Designing a helical binder for an iron-molybdenum cofactor biosynthesis domain

An aspartate sat in a loop between a valine and a methionine, placing a negative charge among nonpolar neighbors. It belonged to the binding site of the target, a dinitrogenase iron-molybdenum cofactor biosynthesis domain-containing protein from Phycisphaerales. All structures and binding effects described here were computed, not measured.

The target sequence was: MLLRIAIPTVDGQFSPHFGKCDGLYICEFNPQTRVVVNPRIVTRPAHTKLHDLGHMLLELSVDMVLGGGMNPNTVANLESVGIDCCLGMSGKTPLDVLHNYDHNPDQERSNICPGVQNPNYQCKYDC

The starting design, an 82-residue minibinder, was: MSLKKRRRILKRHIRLAKRMLRMRKRRLKYIKALHRKLVKENKEKAAAAKALAKETERRYRELKRDKEENVAEVIAIEEKLN

The two are predicted to dock like this:
């Protein structure tokens, strides 16, 4: 089973905030063999809004996003269109984040967006 | 590797596959709906472009006739001056 993974980046490093990313690390990952195929960074076009990031992920055929924090409305929108979101990830590089996921893929992790704990609070990041 | 360990690994992969199948089913439903919307919008855009092309051609022919009339008048004036 080959999964297409997206990991948000700033200057090629893991971005804990999805909406602040300037690019996406994209690869195909086989969880059975642990092989990473076609690793690449896709640059976020200037002035793309958060809604446009969702369309970008669909066009890239992304199965799963490994992120730190994401606006809860964005999480719901992505999951409704068949993009799985694994949040609460950490790491310096996208590959570190992927390896941390693979080490314990069933680990309970929580969205680090400030608005997750307060439903009346709007996340100030465009996630 | 023990049969118990292999069974545990296979069950984990089956859970992941079931989750991914749900997500791909949602994606397929969404993409089919998006395809229908885009087909409709493209028909509307094509009709608008056809109407604009027709009007542009009409304006081109009008200007061409006006130019031809002015050329003919210049020729007639030159004949009177000679």
């Amino acid at each position: 089973m080959l999964l297409r993974i997206a990991i948000p980046t700033v200057d090629g490093q893991f971005s804990p905030h999805f909406g602040k990313c300037d690019g996406l690390y994209i690869c195909e990952f086989n969880p059975q063999t642990r092989v990473v195929v076609n690793p690449r960074i896709v640059t976020r076009p200037a002035h793309t809004k958060l809604h446009d990031l969702g369309h970008m992920l669909l066009e890239l055929s992304v199965d799963m996003v490994l992120g730190g924090g994401m606006n809860p409305n964005t999480v719901a929108n992505l999951e409704s269109v068949g993009i799985d979101c694994c949040l609460g990830m950490s790491g310096k590089t996208p590959l570190d984040v992927l390896h941390n996921y693979d080490h314990n893929p069933d680990q309970e992790r929580s969205n680090i967006c400030p608005g997750v704990q307060n439903p009346n609070y709007q996340c100030k990041y465009d996630c | 590797m023990s049969l118990k360990k292999r069974r545990r690994i296979l069950k984990r992969h089956i859970r992941l596959a079931k989750r991914m199948l749900r997500m791909r089913k949602r994606r397929l439903k969404y993409i089919k709906a998006l395809h229908r919307k885009l087909v409709k919008e493209n028909k509307e855009k094509a009709a608008a472009a056809k109407a604009l092309a027709k009007e542009t051609e009409r304006r081109y022919r009008e200007l061409k006739r006006d130019k031809e009339e002015n050329v003919a008048e210049v020729i007639a004036i030159e004949e009177k001056l000679n």

The binder's first helix lay across the site. Its Leu16 and Met20 covered a nonpolar patch formed by target Met1, Leu3, Pro31 and Met64, while its Arg15, Arg19 and Arg24 paired with target Asp106, Asp84 and Asp63, respectively. Each new design was made from, and compared with, the best binder so far, called the working design.

The first mutation was His13 to Phe, and predicted affinity rose. The histidine, in the first helix, had rested against target Gln32. Phenylalanine kept that contact and also reached target Pro31, whose nonpolar ring probably suited the more hydrophobic side chain. Phe13 entered the working design.

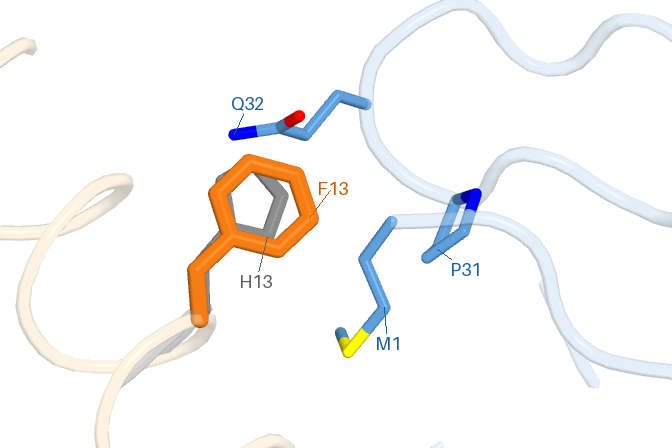
Binder His13 to Phe, with the old side chain in gray, the new one in orange, and target Met1, Pro31 and Gln32 in blue. The close-ups each come from a single predicted structure, whose polar contacts are dashed; the discussion ignores those that don't recur across predictions.

Changing Arg24 to Ile reduced predicted binding. The arginine had formed a salt bridge with target Asp63, which the short, uncharged isoleucine only grazed. Binder Arg27 picked up a bridge to the same aspartate, but this apparently did not compensate, and Arg24 stayed.

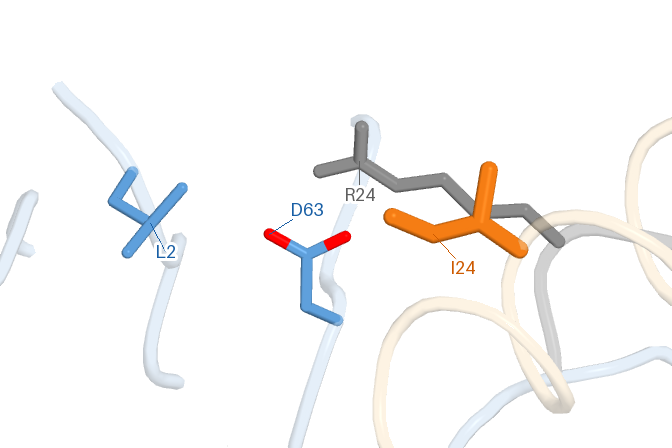
Binder Arg24 to Ile, beside target Leu2 and Asp63.

In the second helix, Asn70 to Asp improved predicted binding. The asparagine had made no lasting contact, whereas the aspartate hydrogen-bonded to target Gln32. Elsewhere, binder Ala17 met target Met1, binder Arg26 met target Gly82, and binder Arg24 bonded to the backbone of target Leu2. A close approach of like charges, binder Arg12 and target Arg34, also disappeared. The benefit may therefore have been spread across the interface. Asp70 was kept.

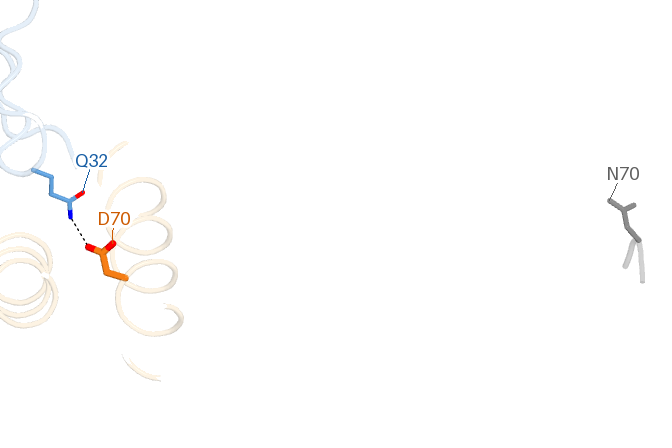
Binder Asn70 to Asp near target Gln32, with the old binder overlaid on the new pose.

Arg59 to Ile, also in the second helix, lowered predicted affinity. Although it lay near the positive target Arg4, the arginine had bridged to target Asp63 and hydrogen-bonded to the backbone of target Ser61. Isoleucine could do neither, and binder Met20, Leu63 and Asp70 lost contacts too. The arginine's attractions seemed to outweigh the nearby repulsion, and it was retained.

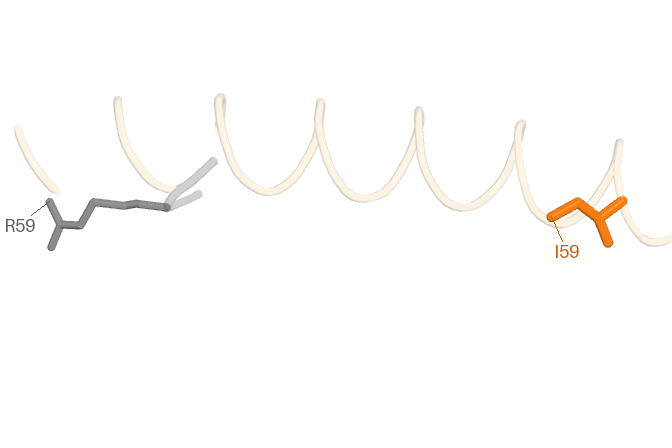
Binder Arg59 to Ile, with the old binder overlaid on the new pose and no target residue near enough to show.

The next design combined Arg27 to Lys with Lys43 to Pro, and predicted affinity rose sharply. Like the arginine, Lys27 lay against target Leu58 and Gly82 and bonded to the backbone of target Val62, but it gave up the Gly82 backbone bond and the Asp63 salt bridge. Binder position 43 had no steady contact before or after, so the contacts did not explain the gain. Proline can favor the start of a helix, which was where this one sat, but the design could not separate the two effects. Both mutations were carried forward.

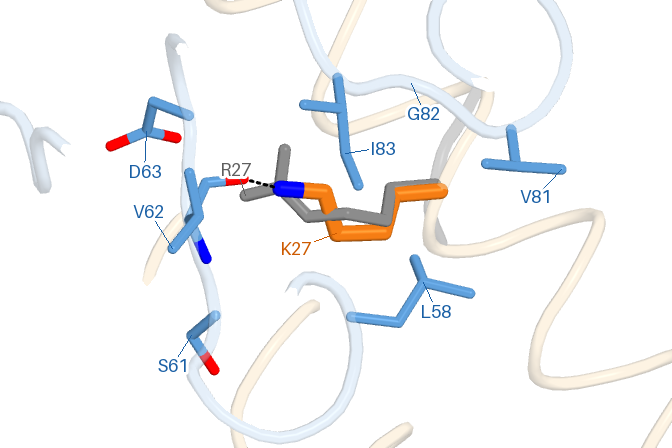
Binder Arg27 to Lys, among target Leu58, Val62, Asp63 and Gly82.

With Lys27 to Ala, predicted binding was essentially unchanged. Alanine lost the hydrogen bond to target Val62 and only brushed target Leu58, Val81 and Gly82. The lysine's contacts thus appeared dispensable, though with no gain on offer the working design kept it.

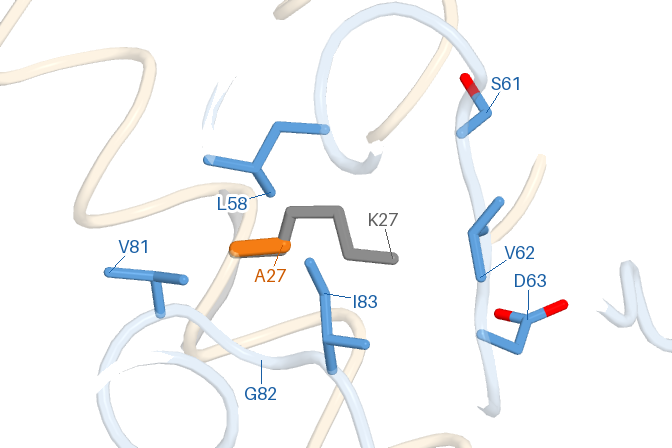
Binder Lys27 to Ala, among target Leu58, Val62, Val81 and Gly82.

Mutating Lys27 to Phe made predicted affinity fall steeply. The ring touched target Leu58 but lost Gly82 and the Val62 bond. The binder shifted, separating its Ala17, Leu52 and Arg59 from their packing partners, target Met1, Glu59 and Ser61. Since alanine had been tolerated, the likely trouble was the bulk of a rigid ring. The mutation was discarded.

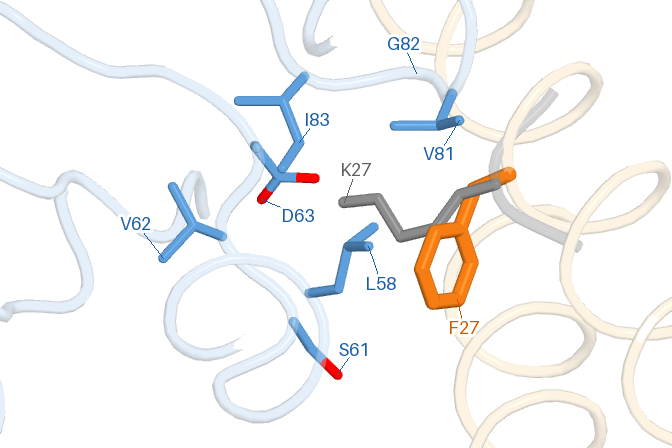
Binder Lys27 to Phe, among target Leu58, Val62 and Gly82.

Met23 to Leu and Arg24 to Met, made together in the first helix, reduced predicted binding. Leucine preserved the packing against target Gly82 and Asp84. Methionine at 24, however, lost both the salt bridge to target Asp63 and the backbone bond to target Leu2, and packing around target Met1 and Pro31 thinned. New contacts elsewhere evidently fell short of making up the difference, and neither mutation was kept.

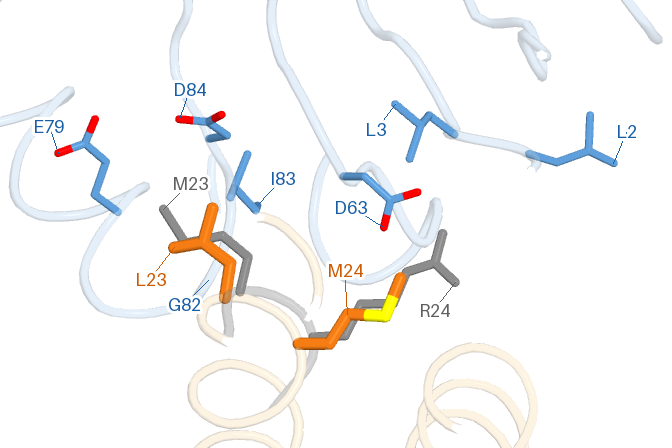
Binder Met23 to Leu and Arg24 to Met, with target Leu2, Asp63, Gly82 and Asp84.

On its own, Met23 to Leu left predicted affinity about level. Either side chain covered target Gly82 and Asp84, and binder Ile31 now touched target Leu58. This pointed to the removal of Arg24 as the cause of the preceding loss, in agreement with the isoleucine result at that position. The working design retained Met23.

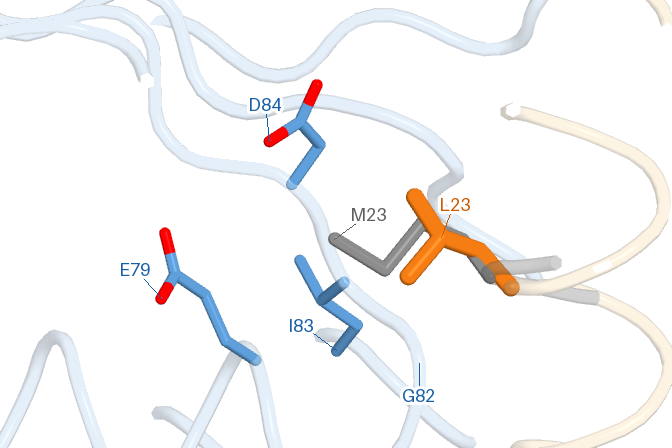
Binder Met23 to Leu, beside target Glu79, Gly82, Ile83 and Asp84.

Arg12 to Lys made little difference to predicted binding. The arginine had only skimmed target Pro105 and Asp106, and the lysine settled against target His103 instead. The bond between binder Asp70 and target Gln32 disappeared with no clear net cost. This mutation was not adopted.

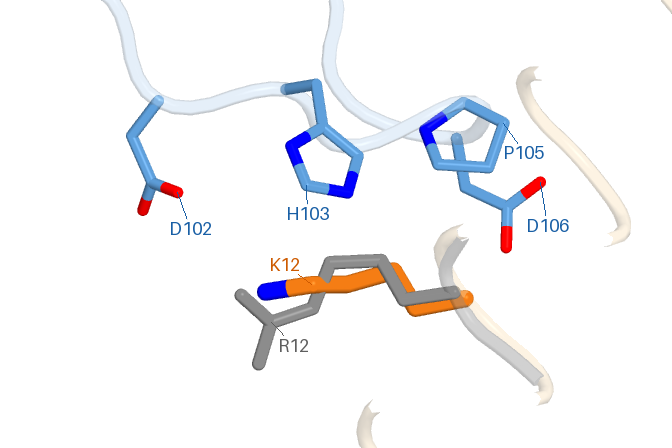
Binder Arg12 to Lys, near target Asp102, His103, Pro105 and Asp106.

After Arg26 to Lys, predicted affinity held steady. The arginine had bonded to the backbone of target Glu79 and lain against target Val81 and Gly82, while lysine kept only the Gly82 contact. The extra reach seemed to be worth little, but Arg26 remained.

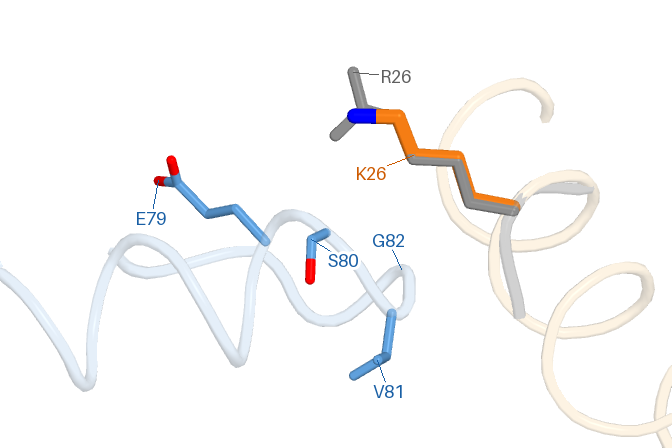
Binder Arg26 to Lys, beside target Glu79, Ser80, Val81 and Gly82.

Returning Lys27 to Arg left predicted binding much the same. Arginine regained its bond to the target Gly82 backbone and its bridge to target Asp63, while binder Arg59 let go of target Ser61. Because Pro43 was still present, this comparison suggested that the earlier large gain had come mainly from the proline, perhaps through the binder's own fold. Lys27 stayed in the working design.

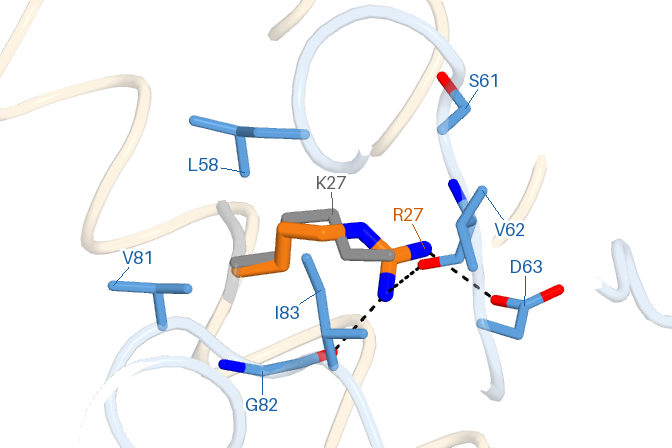
Binder Lys27 to Arg, among target Leu58, Ser61, Val62, Asp63 and Gly82.

Pairing Met20 to Ile with Glu41 to Ile produced no clear change in predicted affinity. Methionine had spanned target Leu3, Met64 and Asp84, whereas the branched isoleucine touched target Leu3 and Asp63. Binder position 41, late in the first helix, had no stable contact in either form. The patch appeared to accept another nonpolar shape, but the pair was set aside.

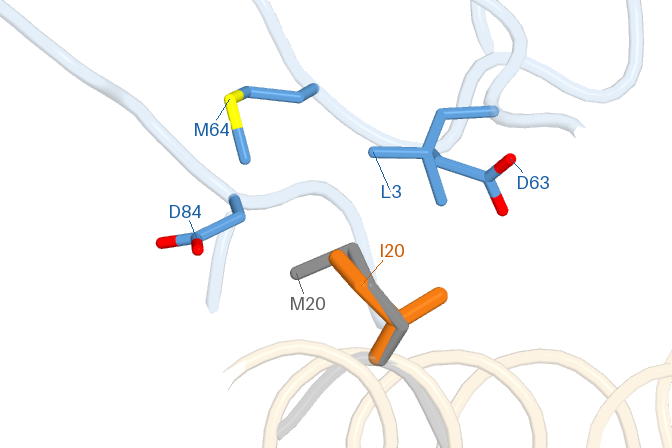
Binder Met20 to Ile, with target Leu3, Asp63, Met64 and Asp84.

Leu34 to Glu was roughly neutral for predicted binding. Neither side chain at this first-helix position engaged the target consistently, which probably explained why a new charge mattered so little. Leu34 was left in place.

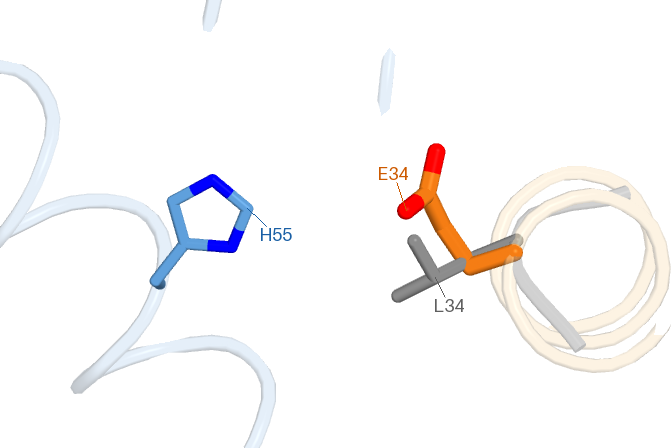
Binder Leu34 to Glu, with target His55.

With Lys27 to Glu, predicted binding was greatly reduced. No reliable bound arrangement emerged, so the new contacts could not be read. The lysine had sat by the backbone of target Val62 and Gly82, near target Asp63, where a carboxylate would plausibly be repelled. The working design was not altered.

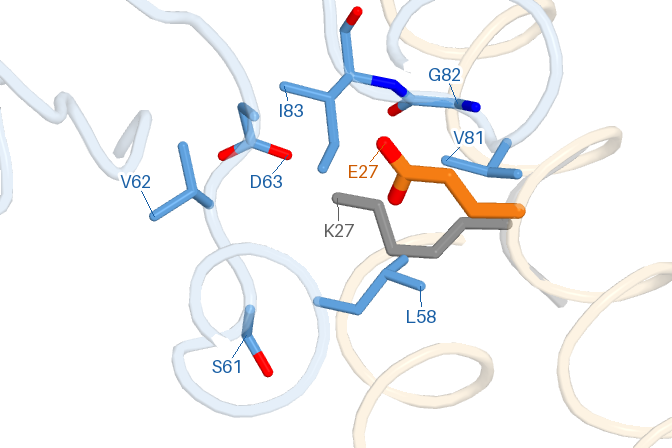
Binder Lys27 to Glu, overlaid on the earlier design's pose, with target Leu58, Val62, Asp63 and Gly82.

Changing Phe13 to Tyr left predicted affinity about where it was. Tyrosine held on to target Pro31 and Gln32 but lacked the contact that phenylalanine by then made with target Met1. Either ring seemed adequate for covering the proline, and Phe13 was retained.

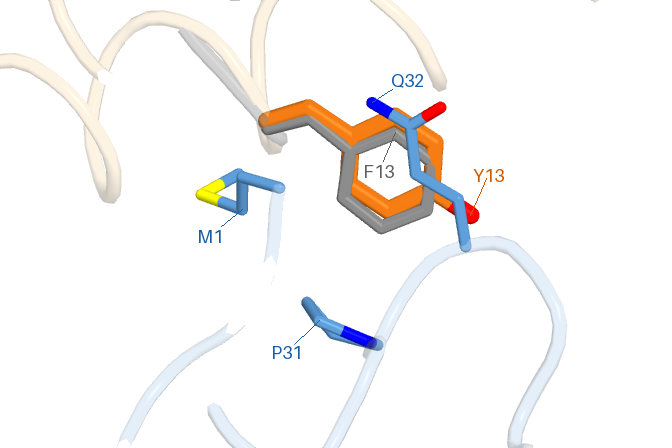
Binder Phe13 to Tyr, beside target Met1, Pro31 and Gln32.

When Tyr30 to Phe was combined with Asp70 to Ala, predicted affinity fell. Phenylalanine lay against target Leu58 and Val81 as tyrosine had, while alanine lost the hydrogen bond to target Gln32. Some packing on target Met1, Glu59 and Ser61 also went. The earlier benefit of Asp70 made its removal a plausible cause, but neither mutation was tested alone. Both were dropped.

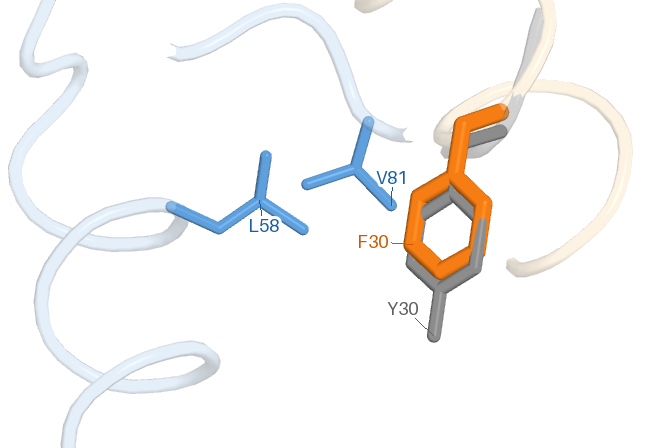
Binder Tyr30 to Phe, beside target Leu58 and Val81.

The best design overall carried His13 to Phe, Arg27 to Lys, Lys43 to Pro and Asn70 to Asp. Its predicted binding was greatly improved over the start, and its interface was modelled with confidence.

Its sequence was: MSLKKRRRILKRFIRLAKRMLRMRKRKLKYIKALHRKLVKENPEKAAAAKALAKETERRYRELKRDKEEDVAEVIAIEEKLN

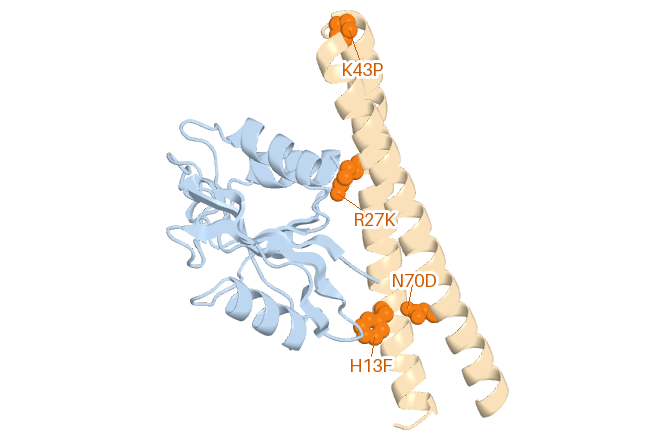
The final complex, with the target in pale blue, the binder in pale orange and the side chains that differ from the start as orange spheres.

For this target, the predictions favored arginines at binder positions 24 and 59, each pairing with target Asp63 and bonding to nearby backbone. They favored Phe or Tyr at 13 against target Pro31, Asp at 70 facing target Gln32 and, by inference, Pro at 43 outside the interface. Nonpolar side chains at 16, 20 and 23 and an aromatic ring at 30 supplied much of the remaining packing, although polar replacements there went untested. Position 27 accepted Lys, Arg or Ala. The changes to avoid, by these predictions, were a bulky ring or a negative charge at 27, and nonpolar substitutes for the arginines at 24 and 59.